The target is a bacterial DUF1801 domain-containing protein.

Target sequence: MQYEAKTVREYIDLLPEDRRPVIDRLRQIISANLPDGFEEQIAYGMISFSVPLSRYPAGYHAKKGEPLPFISLASQKNHVALYHMALYSEISSGVSPEGSTDGSSQGSTQGSPQGSILNWFSEEYQKRLLAKPDIGKSCIRFKNISSIPYDLIGELCRMITVDEYISIYKKALEGSR

Starting minibinder sequence: GLNIEEIEKILEEELRKIAPELSEEEFKEKLDEAGPEVYMAVAFGPMNREEAIKMIREIIIDVLAN

A model of the two together, with the target as the first chain:
């Protein structure tokens, strides 16, 4: 589903009644947990959290003059979708969710020198929800809105800074043929 | 790499090939479902047209199965 909205408030107001509180809660969690430097906007028919042009003037190579998107949120017909541009990118094992004080830093003690952000999310999702997440090429899908793992999504949002994301993006552009 | 306009054209062409039986209404619905995932997946890193078609087909199949 694509909704024609120019502001986040307009987007939410166009949603089905049961989707409005879910999307609003998700946007608040993402906004509260993203590191400084990302900005909320409407882009691509979605709520998008992007790197502003003031911070990365080159912007998004695929759409000239547009801020580089990082995380987007949409209400689809049959599910809620969270799009994450770096989902398949590798992370250092040193990335730690906040609040981990028991000596099991999640990013570093999961052993593999790295896994993709996807691998980390999938392992934590299965551990906490005892089910496999529904993963697409650039998104995580939530068909049952009553079981959305809000705390885990907040942890996902803290994983990389604006500068790290810009670095990942620039490296991907250089590595293409 | 490919820009969003090129990617949208490939998505439309591949959806017609994979699911020619869809009504116009169903076709638009499936495009609207697949589009955001495609824009984020293939536009992020440049890839050649052949690789883009392959990834877009996988997204289409996944969308049609859901």
């Amino acid at each position: 589903m694509q909704y024609e909205a120019k502001t986040v408030r307009e987007y939410i107001d166009l949603l089905p009644e049961d989707r409005r509180p879910v999307i609003d809660r998700l946007r608040q969690i993402i906004s509260a947990n993203l590191p400084d430097g990302f900005e909320e906007q409407i882009a691509y028919g979605m709520i998008s959290f992007s790197v502003p042009l003031s911070r990365y003037p080159a912007g998004y190579h695929a759409k000239k003059g547009e801020p580089l998107p990082f995380i987007s949120l949409a209400s689809q017909k049959n599910h809620v979708a969270l799009y994450h541009m770096a989902l398949y990118s590798e992370i250092s094992s040193g990335v730690s969710p906040e609040g981990s004080t028991d000596g099991s830093s999640q990013g570093s003690t999961q052993g593999s020198p790295q896994g993709s952000i996807l691998n980390w999310f999938s392992e934590e999702y299965q551990k906490r929800l005892l089910a496999k997440p529904d993963i697409g090429k650039s998104c995580i899908r939530f068909k049952n809105i009553s079981s959305i793992p809000y705390d885990l999504i907040g942890e996902l949002c803290r994983m990389i800074t604006v500068d790290e994301y810009i670095s990942i993006y620039k490296k991907a552009l250089e590595g293409s043929r | 790499g490919l820009n969003i306009e090129e990617i949208e054209k490939i998505l439309e062409e591949e959806l017609r090939k994979i699911a020619p039986e869809l009504s116009e209404e169903e076709f638009k619905e499936k495009l609207d479902e697949a589009g955001p995932e495609v824009y984020m997946a293939v536009a992020f890193g440049p890839m050649n047209r052949e690789e883009a078609i392959k990834m877009i087909r996988e997204i289409i199949i996944d969308v049609l199965a859901n």

Every structure and outcome here reflects a computed view of the interface, not a lab measurement.

Mutant: binder M40->Q; predicted classification: affinity-reducing relative to the starting design, which serves as the baseline. From helix 2, M40 rests against target Y44, M46, P69, Y83 and M85. Glutamine keeps only Y83 and M85, and the backbone of binder Y39 loses its hydrogen bond to target Y60. A polar amide is probably a poor match for this largely hydrophobic pocket.

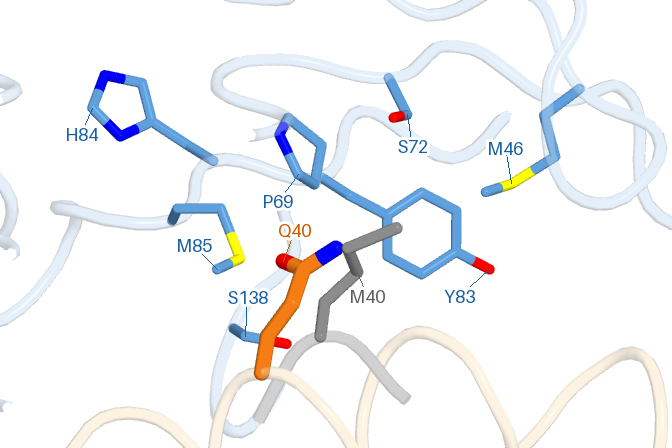
Binder M40->Q, with the old side chain in gray, the new one in orange, and target residues including M46, P69, Y83 and M85 in blue. The close-ups each come from a single predicted structure, whose polar contacts are dashed; the text counts only contacts that most of the models share.

E33->K in the binder is expected to lower affinity for the target. On helix 2, the glutamate only grazes target Q76, and the lysine only grazes target H79. Binder M40 also loses contact with target Y44. The charge reversal may be unwelcome near target K77, but the contacts do not clearly explain the result.

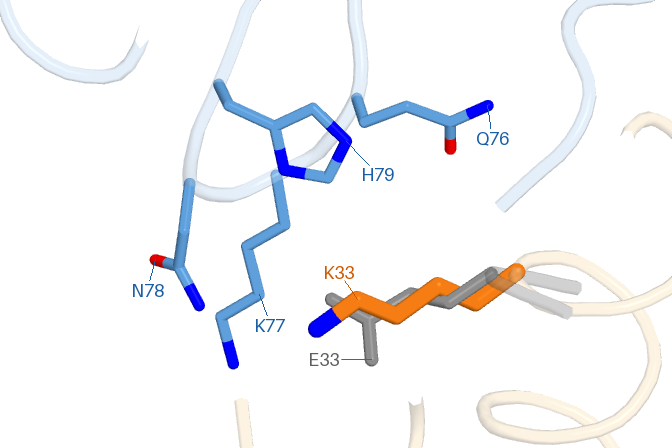
Binder E33->K with target Q76, K77, N78 and H79.

Binder M40->V, compared with the baseline, is predicted to reduce affinity for the target. Valine keeps target M85 and picks up S138, but gives up Y44, M46, P69 and Y83. Hydrophobicity alone seems insufficient here: a short, branched side chain probably cannot reach across the pocket as methionine does.

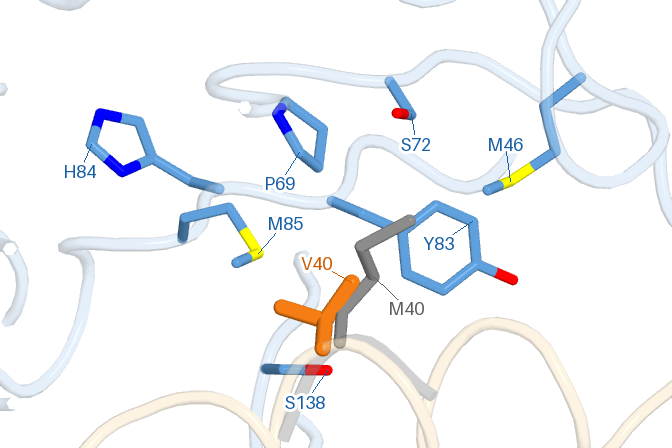
Binder M40->V with target M46, P69, Y83, M85 and S138.

Predicted consequence of binder E37->V: preserved binding. The helix 2 glutamate lies along target G136, K137 and C139, hydrogen-bonds to the K137 backbone and forms a salt bridge with R141, while its own backbone bonds to target S138. Valine retains only packing against K137. New contacts from binder E8 and P36 to target Y44 may offset the losses. Mutations that merely match the baseline, like this one, are not carried forward.

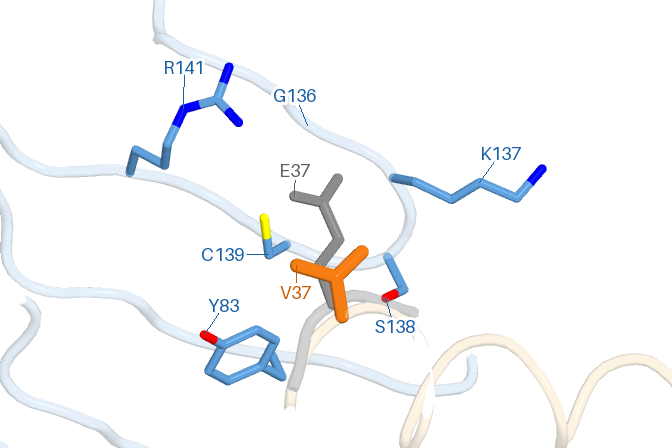
Binder E37->V with target G136, K137, S138, C139 and R141.

For binder P46->Q, the predicted effect on binding is null. In the loop after helix 2, proline touches target S176, and glutamine reaches L173 as well. The added contact brings no evident benefit, though the result suggests that the loop does not need proline's rigidity.

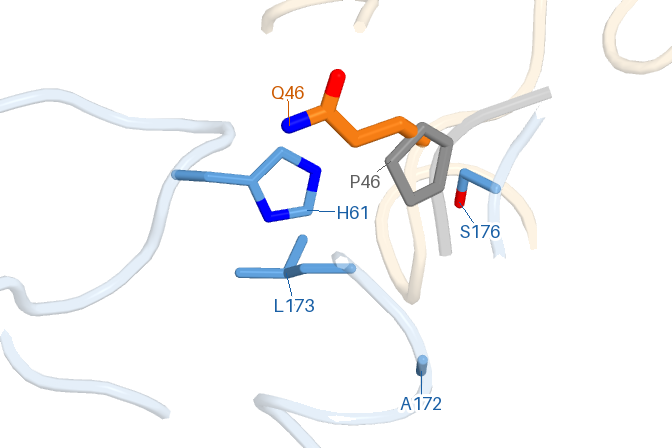
Binder P46->Q with target H61, A172, L173 and S176.

Mutant: binder D62->R; predicted classification: affinity-reducing. The aspartate on helix 3 forms a salt bridge with target R141, whereas arginine puts a positive charge beside that same residue. Binder E58 also loses its salt bridge and packing with target K137, and the backbone of binder E37 loses its bond to target S138. Repulsion plausibly unsettles the binder along this basic patch.

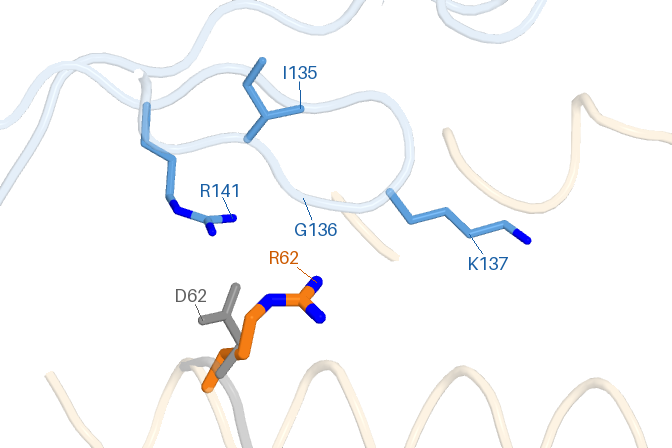
Binder D62->R with target I135, G136, K137 and R141.

V42->S in the binder is expected to raise affinity for the target. The valine on helix 2 has no steady target contact, while serine hydrogen-bonds through its backbone to target H61. Elsewhere, binder E8 gains packing and a hydrogen bond with target Y44, which binder M40 no longer touches, and binder D32 pairs its backbone with that of target M1. Because the bond at position 42 comes from the main chain, the smaller residue may help by letting the helix settle against the target. This design becomes the baseline.

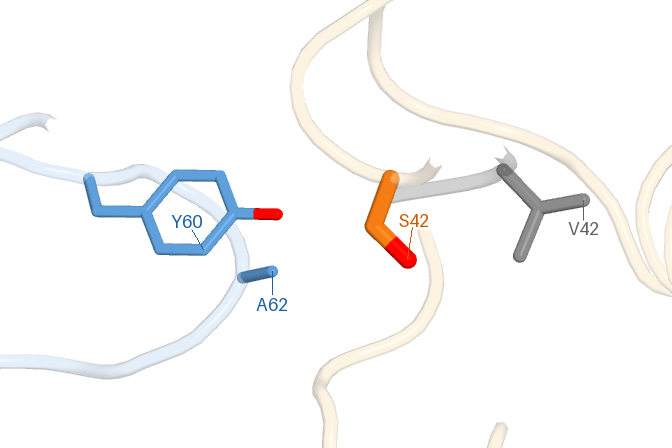
Binder V42->S with target Y60 and A62.

Binder N66->Q, compared with the new baseline, is predicted to preserve affinity for the target. Either amide at the C-terminus hydrogen-bonds to target K143. The longer glutamine also leans on target R141, while binder P46 loses contact with target S176. The extra length appears to offer no net advantage.

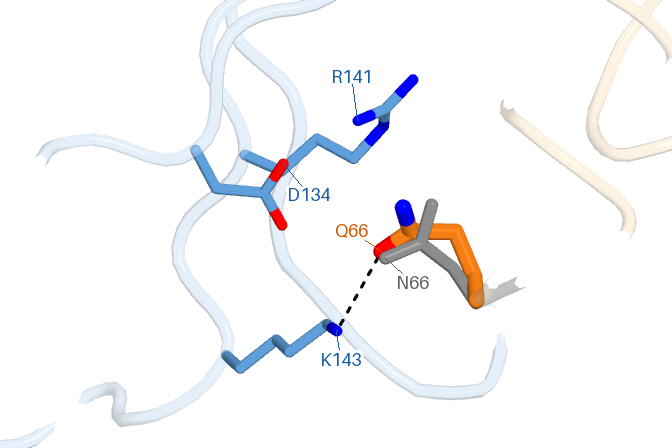
Binder N66->Q with target D134, R141 and K143.

Modelled consequence of binder M40->Y: preserved binding. In this baseline, methionine contacts target M46, P69, I71, S72, Y83 and M85. Tyrosine keeps all but I71 and adds a hydrogen bond to S72. Binder F44 gains target Y165, but binder E8 stops packing against target Y44, and the binder's backbone bonds to target M1 and Q76 disappear. Set beside glutamine and valine, tyrosine suggests that the pocket needs both reach and a sizeable nonpolar surface.

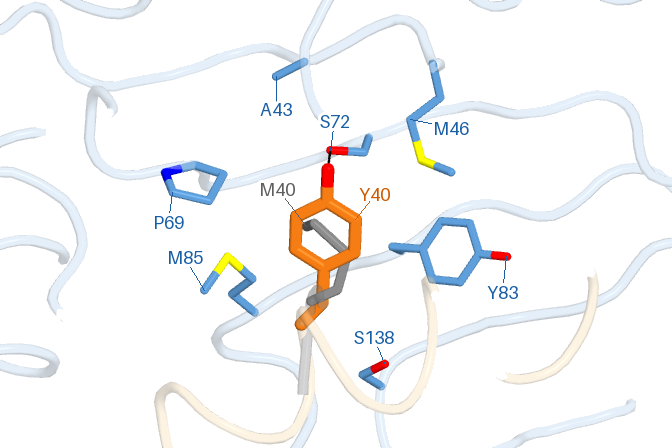
Binder M40->Y with target M46, P69, S72, Y83 and M85.

For binder E33->M together with I59->V, the computed effect on binding is null. Position 33 trades a backbone hydrogen bond to target Q76 for a glancing contact, while valine at 59, on helix 3, sits against target K137 as isoleucine does. Among other shifts, binder F44 gains target Y88 and binder M40 loses target I71. The pair is tolerated, but neither mutation is tested alone.

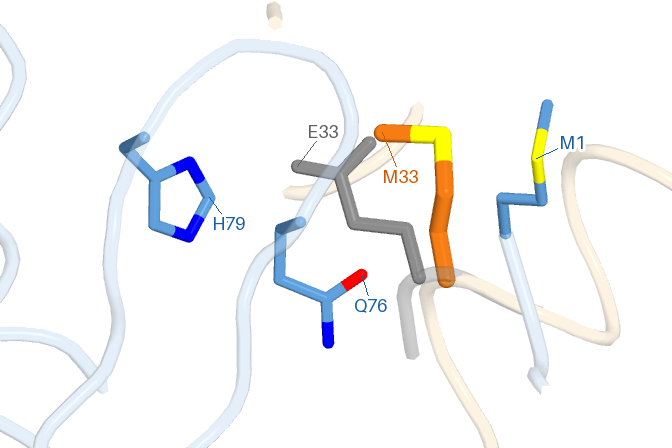
Binder E33->M with target M1, Q76 and H79.

Mutant: binder E8->M with E37->N; predicted classification: affinity-enhancing. On helix 1, methionine keeps the packing against target Y44 without glutamate's hydrogen bond. Asparagine at 37 keeps the bond to the target K137 backbone and now lies against Y83, giving up packing with K137 and C139 and the bond to S138. Binder E33, Y39 and F44 gain packing with target Q76, A43 and Y88, respectively, while binder D32 loses its bond to target M1. Methionine may suit the aromatic ring, and a compact neutral amide may fit better beside the pocket, but the credit cannot be divided. Both mutations join S42 in the baseline.

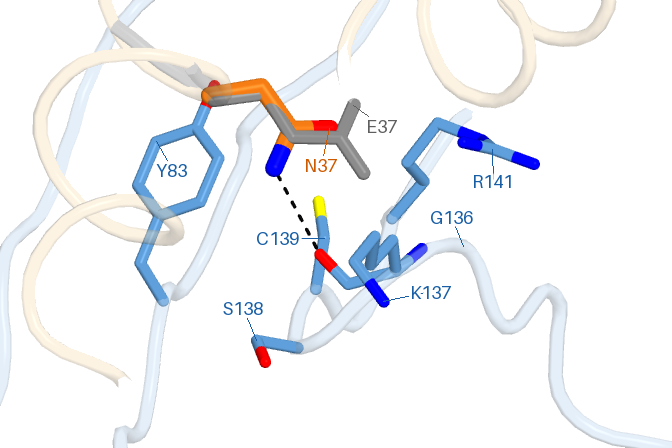
Binder E37->N with target Y83, K137, S138 and C139.

P36->K with G45->K in the binder is expected to leave affinity for the target intact. On helix 2, proline contacts target Q2, Y44, M46 and Y83; lysine keeps Y44 and M46 and exchanges the others for target G45 and A74. In the binder's loop, K45 retains glycine's backbone bond to target H61 and adds contact with S176. Binder N37 switches its hydrogen bond from target K137 to Y83. These exchanges appear to balance, and the baseline stays.

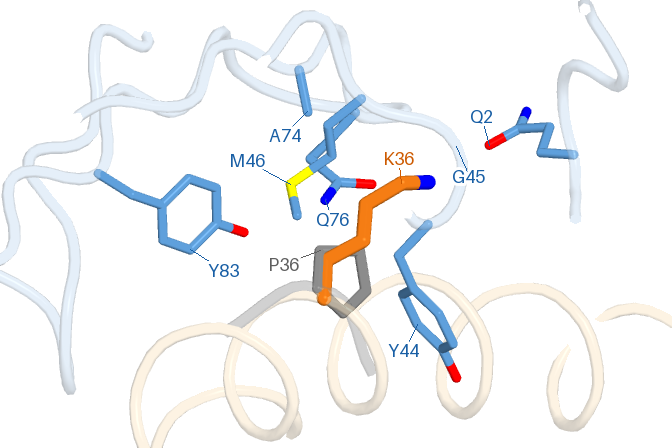
Binder P36->K with target Q2, Y44, G45, M46, A74 and Y83.

Binder S42->N with P46->S, compared with the baseline, is predicted to reduce affinity for the target. Asparagine loses the backbone bond to target H61 and lies against M85 and Y169 instead. Serine at 46 replaces proline's packing against target H61, L173 and S176 with a hydrogen bond to the A172 backbone. Binder E33, Y39 and F44 also lose their packing with target Q76, A43 and Y88. Letting go of H61 is a plausible cause, and either mutation could contribute.

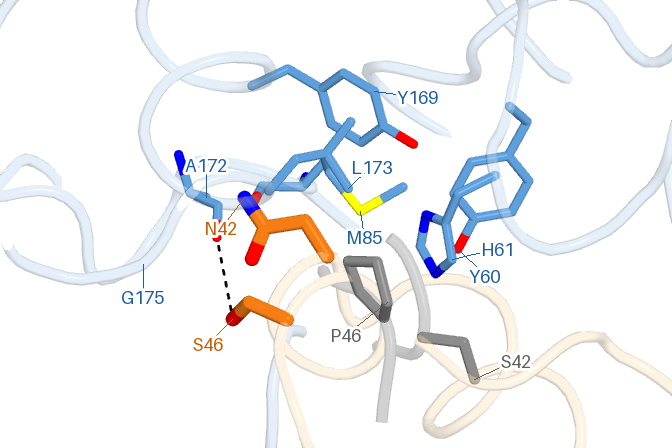
Binder S42->N and P46->S with target H61, M85, Y169, A172 and L173.

Predicted consequence of binder Y39->E with S42->L: weakened binding. Glutamate at 39, on helix 2, keeps contact with target Y44 and the backbone bond to Y60, but loses tyrosine's packing against A43 and Y60 and its hydrogen bond to E66. Leucine touches target Y60 and A62 but lacks the bond to H61. Binder M8 and P36 both come away from target Y44. The missing ring, an acid near target E66 or added bulk at 42 could each matter; this design does not separate them.

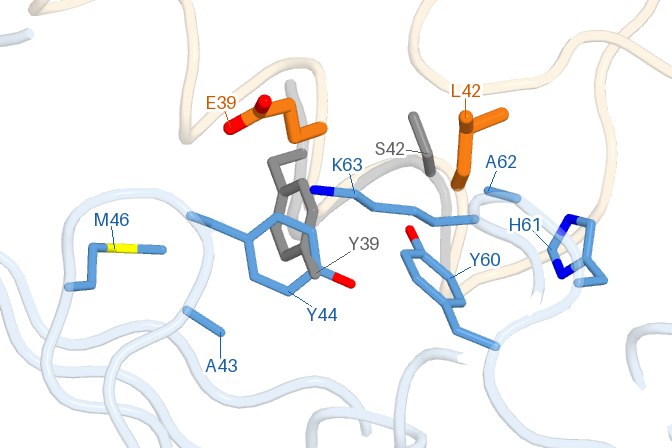
Binder Y39->E and S42->L with target A43, Y44, Y60, H61 and A62.

For binder G45->K alone, the predicted effect on binding is null. The backbone bond to target H61 persists, and lysine adds contacts with target A172 and S176. Binder A43 gains target P69, while binder I4, Y39 and F44 lose packing with target A62, A43 and M85, respectively. The loop seems to have room for a side chain here without profiting from it.

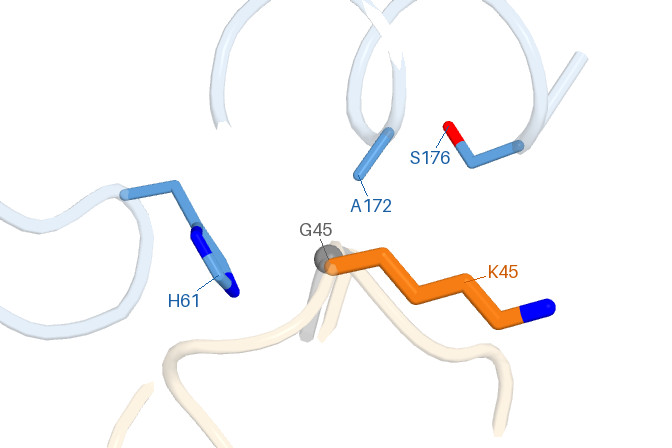
Binder G45->K with target H61, A172 and S176.

Mutant: binder D32->S; predicted classification: affinity-neutral. Aspartate and serine alike only brush target M1, Q2 and Q76, and no other contacts change. This helix 2 position lies at the rim, where its charge appears to matter little.

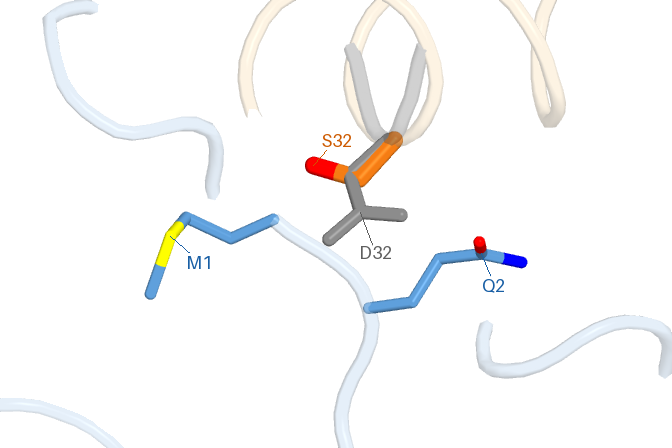
Binder D32->S with target M1 and Q2.

I4->V in the binder is expected to leave affinity for the target intact. On helix 1, valine keeps the backbone-to-backbone hydrogen bond and packing with target A62 but no longer reaches K63. Binder Y39 also loses its contacts with target A43 and E66. The retained hold on A62 may be what counts at this position.

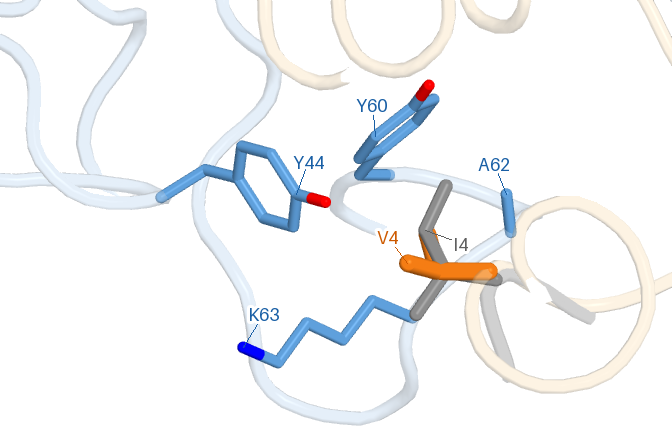
Binder I4->V with target Y44, Y60, A62 and K63.

The best design overall carries E8->M, E37->N and V42->S. It is predicted to bind far better than the starting design, and its interface is modelled with confidence.

Final sequence: GLNIEEIMKILEEELRKIAPELSEEEFKEKLDEAGPNVYMASAFGPMNREEAIKMIREIIIDVLAN

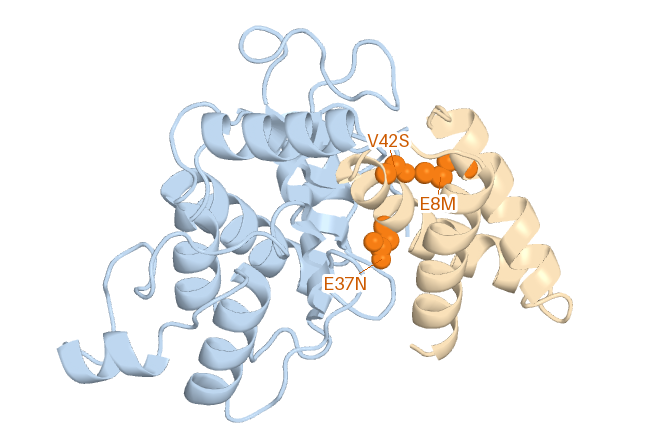
The whole final complex, with the target in pale blue, the binder in pale orange, and the side chains changed by E8->M, E37->N and V42->S as orange spheres.

The predictions favor a binder centred on helix 2, with a long, largely nonpolar side chain at position 40 filling the pocket around target M46, P69, Y83 and M85. Methionine and tyrosine both serve, while glutamine and valine fall short. Aromatic residues flank it in the best design: binder Y39 against target A43, Y44 and Y60, and binder F44 against target M85 and Y88, although neither position is mutated on its own.

At binder position 42 they favor a small serine, whose backbone bonds to target H61. Valine does less well, as do the paired mutations that include asparagine or leucine. They also favor binder M8 and N37 in combination over the two glutamates, giving a nonpolar partner for target Y44 and a neutral amide by target Y83 and K137.

Along helix 3, the favored design sets the acids E58 and D62 opposite target K137 and R141. Arginine at binder position 62 is best avoided, as is lysine at 33. Binder positions 4, 32, 45, 46 and 66 accept the single mutations tried there with little change in predicted affinity.